# Changing a minibinder's side chains against a Sporomusaceae GRAM domain-containing protein

The surface this binder covers is a patch of β-strands and neighbouring loops, together with the target's N-terminus, and it mixes hydrophobic, polar and charged side chains. The target is a GRAM domain-containing protein from Sporomusaceae, and the sequence here may be just one domain of it. The minibinder has 91 residues and meets the target mainly through its second and third helices. Nothing here is measured: structures and binding effects alike are computational predictions.

Target sequence: MYQFPLEESERILRKSLASMTTEGDSFNGAIYLTNERIVFVGYLLEITNKYLEEVPLEHIEAIAPATSLWLIPNAIVLKTIRGRSLKFVVGGRDAWLNEIKLQQRNIGVR

Starting binder: NDEELDKEYKKQAKKLEKKLKKMLKKILKLGEKGKGNKKARDIVQQVKDKYDFAMDLDDIPNKERLEQYQLLMPMMMRHYFLLIITVALSQ

In the starting model, binder helix 2 runs from the target's loop around E46 and I47, past its M1 and Y2, to the strand carrying its K15, S16 and L17. Helix 3 also meets that strand and lies alongside target V89 to G92. Each candidate makes one change to the parent, meaning the best design so far, and is compared with it.

## Candidate 1: L71E

For the L71E variant, the interface with the target is predicted to bind far worse. In the parent, binder L71 on helix 3 rests against target V89 and V90. With glutamate there, the model gives no reliable placement, so there are no new contacts to interpret. A likely problem is that a carboxylate must give up water to sit against valines, which offer no polar side-chain partner in return. Leucine stays.

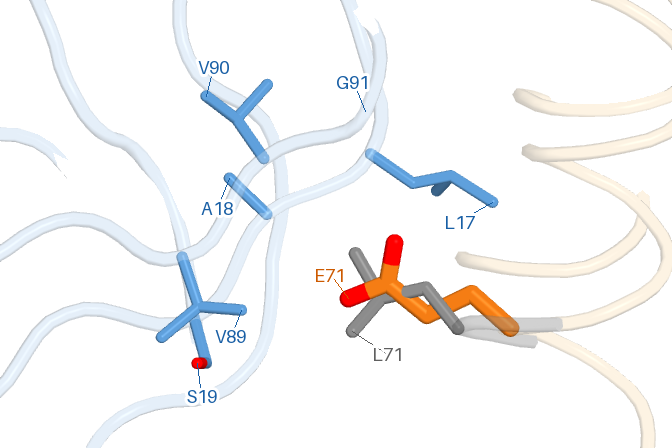
L71E is shown with the old side chain in gray, the new one in orange, and target residues including L17, A18, V89 and V90 in blue. In every panel, a dashed line is a polar contact in that particular model; the text goes by what most predictions agree on, which may be fewer bonds.

## Candidate 2: N1S

Predicted binding by the N1S variant resembles that of the parent. This position is in the loop at the very start of the binder, and neither asparagine nor serine keeps up any contact with the target. Exchanging small polar residues away from the interface plausibly matters little. The change is not carried forward.

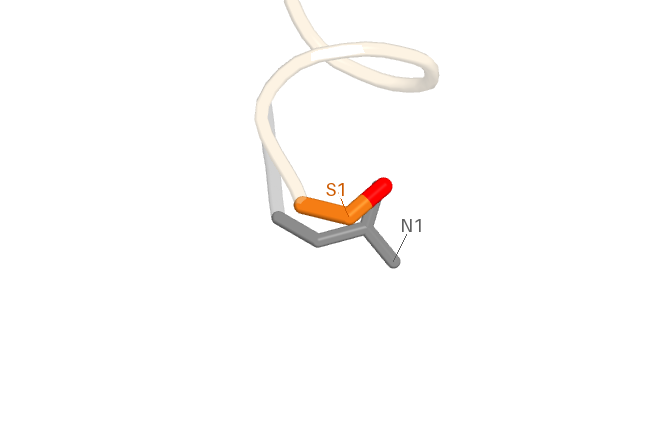
N1S is shown with no target residue near enough to be drawn.

## Candidate 3: E64R

E64R is a large predicted loss for binding. Binder E64, on helix 3, forms a salt bridge with target R14 and touches target G92. Arginine gives up both and puts its own positive charge close to R14. It does find a hydrogen bond to the backbone of target K15, but that apparently falls well short of compensating for an attraction turned into a repulsion. The parent is unchanged.

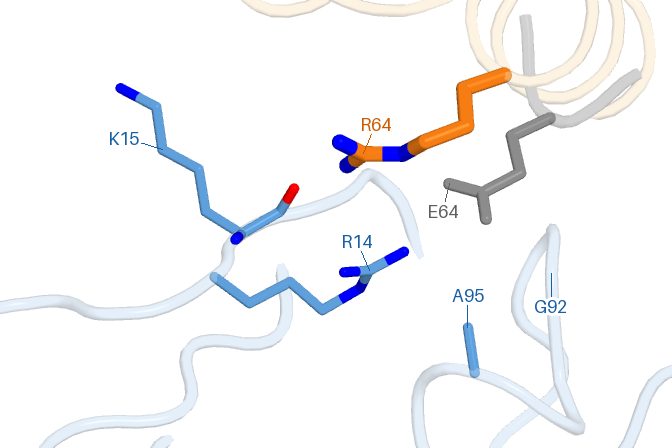
E64R is shown beside target R14, K15, G92 and A95.

## Candidate 4: E64H

Binding to the target is computed for the E64H variant, and the result is a loss relative to the parent. Histidine keeps the contact with target G92 but not the salt bridge to target R14. Farther away, binder Q46 loses its hydrogen bond to the backbone of target E46. Since histidine is mostly uncharged at neutral pH, this suggests that removing the negative charge is costly even without adding a positive one. Glutamate stays.

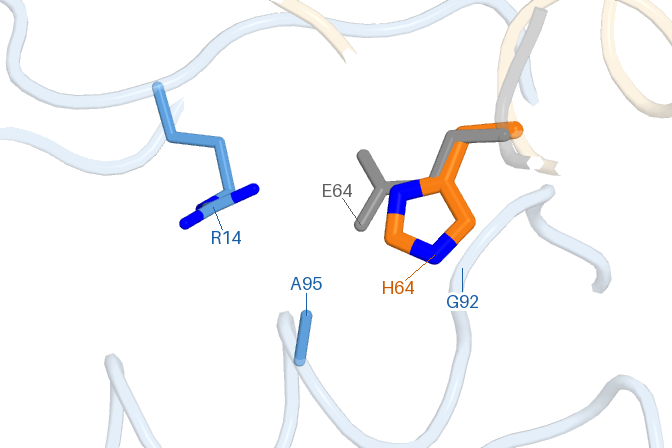
E64H is shown with target R14, G92 and A95.

## Candidate 5: D49T

D49T is expected to leave the strength of the complex about unchanged. Binder D49, on helix 2, lies against target M1 and hydrogen bonds to its backbone, whereas threonine leans on target Y2. Elsewhere, binder K50 loses contact with target N28, and binder R78 loses its salt bridge to target E46. The new packing may offset those losses, or they may be worth little in this parent. The change is not kept.

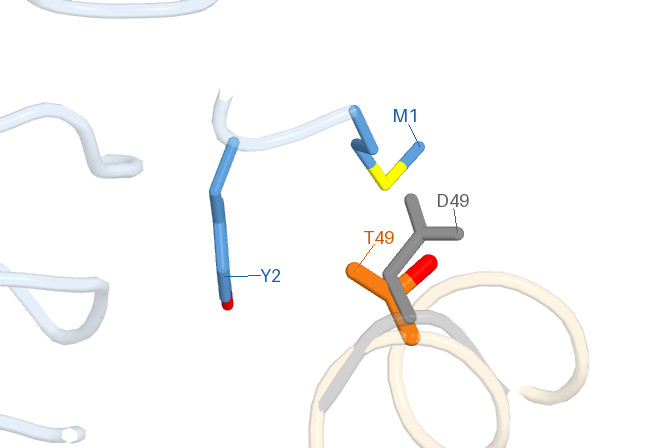
D49T is shown next to target M1 and Y2.

## Candidate 6: K50N

Carrying K50N, the design is predicted to be a stronger binder than the parent. The binder's lysine on helix 2 hydrogen bonds to target Y2 and lies against target Y2 and N28. Asparagine preserves both interactions with Y2 and touches target L17 in place of N28.

Other contacts shift too. Binder D42 now meets target T48, and binder D49 gains packing and a hydrogen bond with target Y43, although binder H79 leaves target E46. One reading is that a shorter, neutral side chain lets helix 2 settle more snugly while still satisfying the tyrosine. The K50N design becomes the parent.

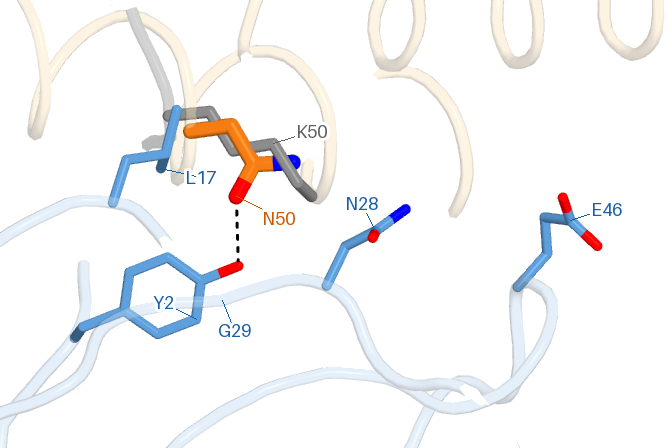
K50N is shown among target Y2, L17, N28, G29 and E46.

## Candidate 7: Q68F

For the Q68F variant, the modelled interface binds far worse. Binder Q68, on helix 3, sits against target S16 and hydrogen bonds both to that serine and to the backbone of target L17. The phenylalanine version cannot be positioned with any certainty, so the explanation rests on chemistry. A phenyl ring cannot replace the amide's hydrogen bonds, and it may be too bulky this close to the strand. The change is dropped.

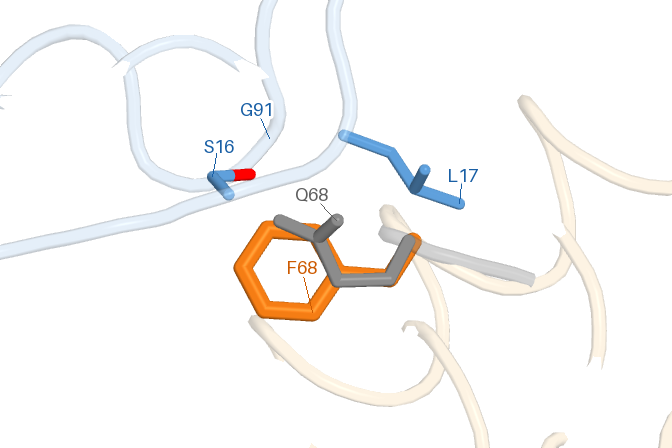
Q68F is shown with target S16, L17 and G91.

## Candidate 8: L71P

Predicted binding by the L71P variant trails that of the parent by a wide margin. In this parent, binder L71 nestles against target A18 and V89, while proline makes no lasting contact. Binder N50, E64 and E67 also lose their packing against target L17, G92 and G91, respectively. Proline lacks the backbone NH that a helix uses for hydrogen bonding, so it probably distorts helix 3 as well as removing a hydrophobic contact. Leucine is retained.

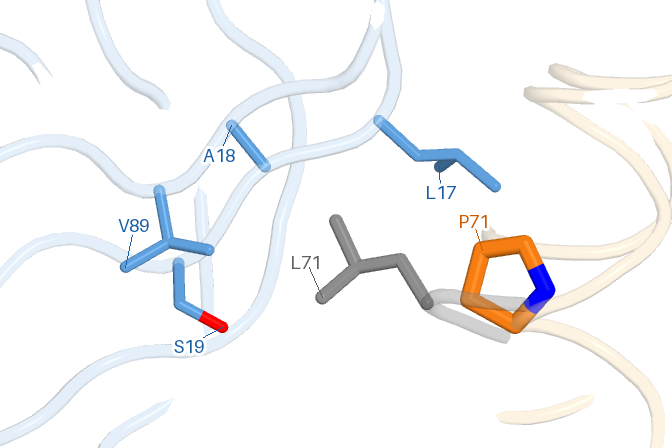
L71P is shown facing target L17, A18, S19 and V89.

## Candidate 9: E64K

E64K is a predicted loss for binding. The salt bridge to target R14 and the contact with target G92 give way to a lysine whose positive charge sits near R14. Packing also disappears between binder D49 and target M1, binder L71 and target V89, and binder M75 and target L17. As with arginine, a charge mismatch is the likely cause. The parent keeps its glutamate.

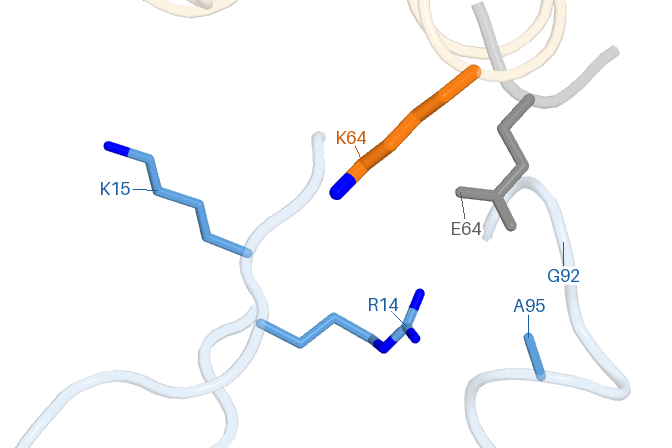
E64K is shown near target R14, K15, G92 and A95.

## Candidate 10: E67R

When binding is computed for the E67R variant, the result is a large loss relative to the parent. Binder E67, on helix 3, lies over target G91 and hydrogen bonds to the backbone of target G92. Arginine touches both glycines but lacks that bond, consistent with a side chain that donates hydrogen bonds where glutamate accepts them.

Binder E64 also loses its salt bridge to target R14 and its contact with target G92, and binder L71 leaves target V89. Both sit about a helical turn from the change, so arginine may unseat this whole stretch. The change is not kept.

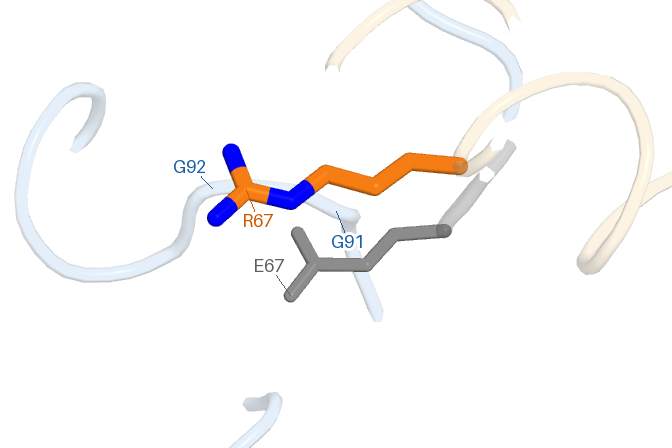
E67R is shown alongside target G91 and G92.

## Candidate 11: D49H

D49H is expected to weaken the complex with the target. Binder D49 has more partners now than in the starting design. It touches target M1, Y2 and Y43, hydrogen bonds to Y43 and the M1 backbone, and forms a salt bridge with the target's own K50. Histidine retains only the packing against M1. Binder M75 also loses target L17, and binder L82 loses target E46. The small carboxylate seems to suit this polar network better than an imidazole ring does, and aspartate stays.

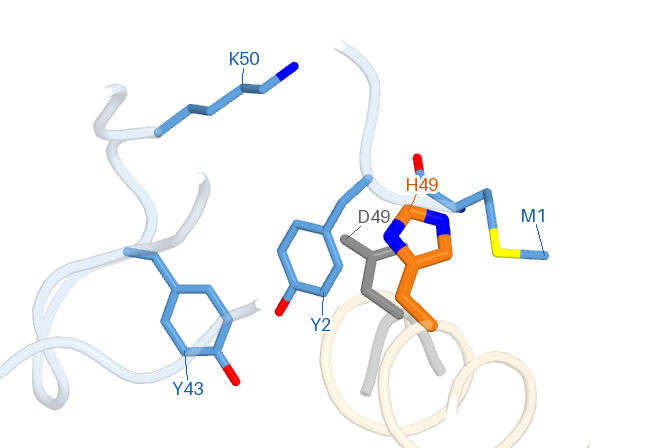
D49H is shown with target M1, Y2, Y43 and K50.

## Candidate 12: L71A

Carrying L71A, the design is predicted to be a weaker binder than the parent. Where leucine reaches target A18 and V89, alanine only grazes target L17. Binder E64 loses its contact with target G92, as does binder M75 with target L17. Alanine is comfortable in a helix, so the loss points to missing hydrophobic bulk. It is milder than with proline or glutamate, perhaps because those add backbone strain or a misplaced charge. The parent stands.

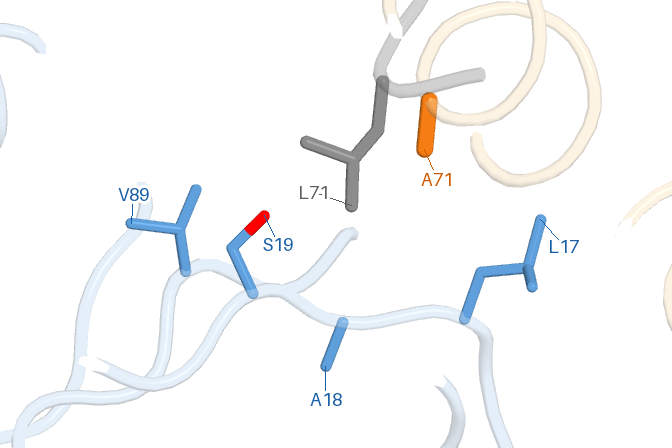
L71A is shown opposite target L17, A18, S19 and V89.

## Candidate 13: D49Y

For the D49Y variant, the interface is predicted to bind worse. Tyrosine still touches target M1 and Y2, but it loses aspartate's hydrogen bonds, the contact with target Y43 and the salt bridge to target K50. Binder Q46 trades a hydrogen bond to the backbone of target I47 for one to target Y2, while binder D42 and F53 lose target T48 and Y32, respectively.

Again, a ring appears to be a poor substitute for the polar network, and the change is dropped. Threonine may be tolerated because it is small, or because its parent has no such extended network to lose.

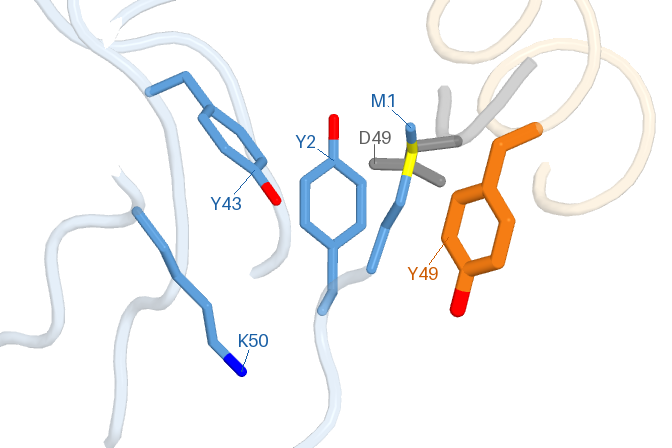
D49Y is shown beside target M1, Y2, Y43 and K50.

## Candidate 14: E64S

Computed binding by the E64S variant trails that of the parent. Serine makes no persistent contact with the target, so the salt bridge to target R14 and the packing against target G92 both go. With no other contacts changing, this is the cleanest sign that glutamate's own reach and charge contribute. Glutamate remains in place.

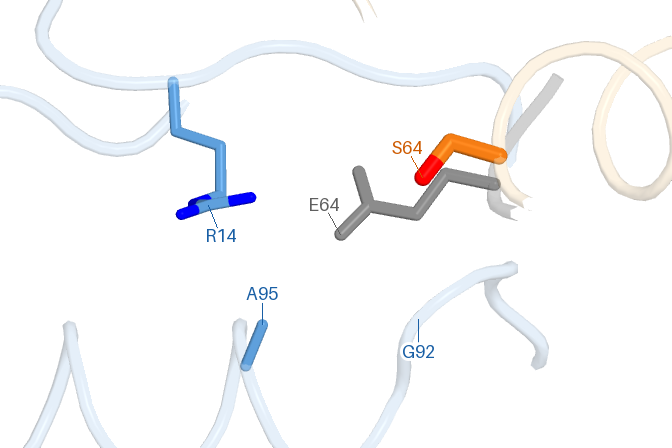
E64S is shown near target R14, G92 and A95.

## Candidate 15: N50R

N50R is a loss for predicted binding. Arginine keeps asparagine's hydrogen bond to target Y2 and its contacts with target Y2 and L17. It even adds packing and a backbone hydrogen bond at target N28. However, binder D42 leaves target T48, and binder D49 loses its contact with target Y2 and its hydrogen bond to target Y43.

This partly undoes what came with K50N, suggesting that a long, positive side chain here interferes with the fit of its neighbours. A residue can gain contacts while the interface as a whole suffers. Asparagine stays.

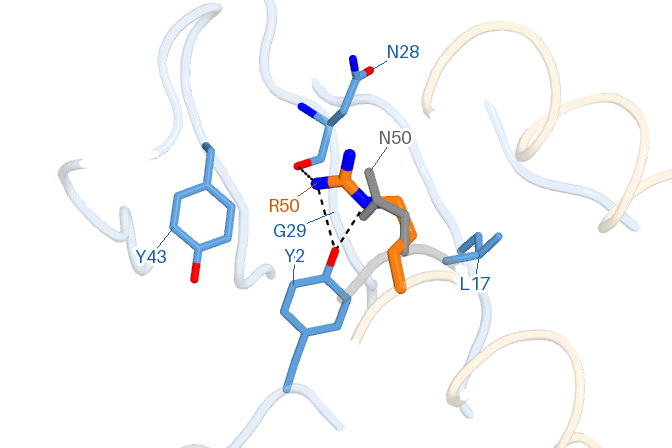
N50R is shown among target Y2, L17, N28, G29 and Y43.

## Candidate 16: F53W

Binding to the target is modelled for the F53W variant, and the result is a large loss relative to the parent. Binder F53, on helix 2, fits against target Y2, K15, S16, L17, A30 and Y32. Tryptophan keeps most of these contacts, with a hydrogen bond replacing the packing at Y32, and binder M75 gains target A18.

Nearby, however, binder D49 loses target M1 packing and its salt bridge to target K50, and binder N50 loses target L17. The larger indole may crowd a site that phenylalanine already fills, though the contacts alone do not explain so large a drop. The change is not kept.

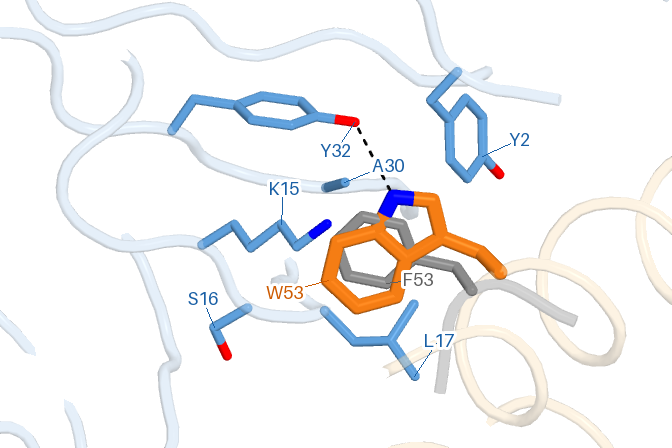
F53W is shown with target Y2, K15, S16, L17, A30 and Y32.

## Candidate 17: Q68N

Q68N is expected to strengthen the complex with the target. Asparagine is one methylene shorter than glutamine. It no longer packs against target S16, but it keeps the hydrogen bonds to that serine and to the backbone of target L17. Binder A54 gains contact with target L17, while binder M75 loses it and binder D49 stops packing against target M1. Making the same bonds with a shorter, less flexible side chain may let the binder sit closer, at a lower cost in side-chain freedom. This change is kept.

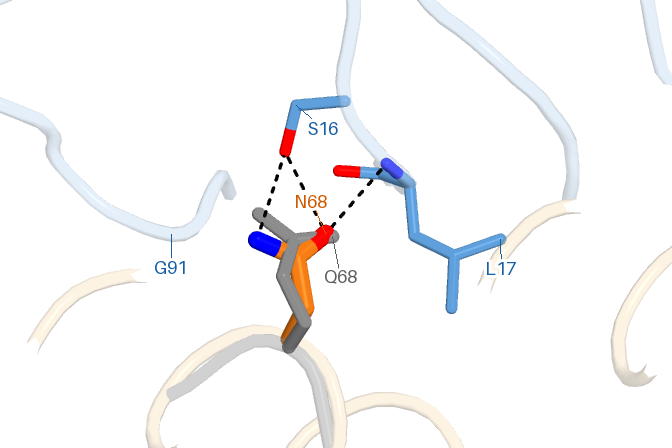
Q68N is shown next to target S16, L17 and G91.

## The resulting design: K50N+Q68N

The best design overall carries K50N+Q68N. It is predicted to bind far better than the starting design, and its interface is modelled with confidence.

Final binder: NDEELDKEYKKQAKKLEKKLKKMLKKILKLGEKGKGNKKARDIVQQVKDNYDFAMDLDDIPNKERLENYQLLMPMMMRHYFLLIITVALSQ

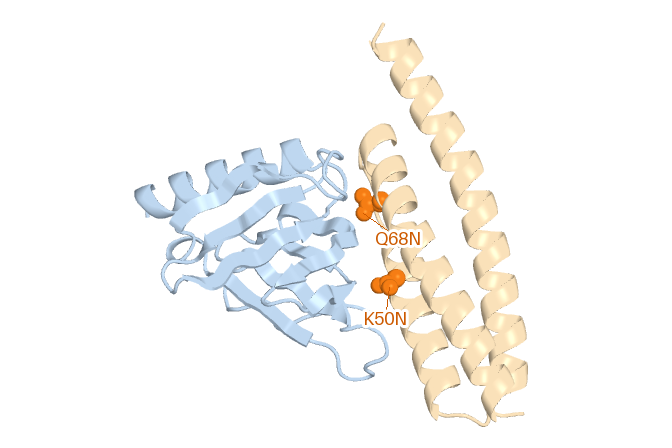
The whole final complex is shown with the target in pale blue, the binder in pale orange, and the K50N+Q68N side chains as orange spheres.

## What this target wants from a binder

The predictions favor well-fitted hydrophobic side chains on either side of target L17. Binder F53 covers the surface extending to target Y2, A30 and Y32, and binder L71 covers target A18 and V89. Avoid enlarging the phenylalanine to tryptophan, and avoid shrinking the leucine, charging it or replacing it with proline.

At binder positions 50 and 68, they favor short, neutral amides. The first hydrogen bonds to target Y2, and the second to target S16 and the L17 backbone. Lysine and arginine fare worse at 50, while at 68 glutamine trails asparagine and phenylalanine is far worse than glutamine.

Around these, the predictions favor keeping the binder's acids: E64 for target R14, E67 for the backbone of target G92 and, once N50 is present, D49 for target Y43 and the M1 backbone. Avoid positive residues or loss of the acid at 64, arginine at 67, and histidine or tyrosine at 49.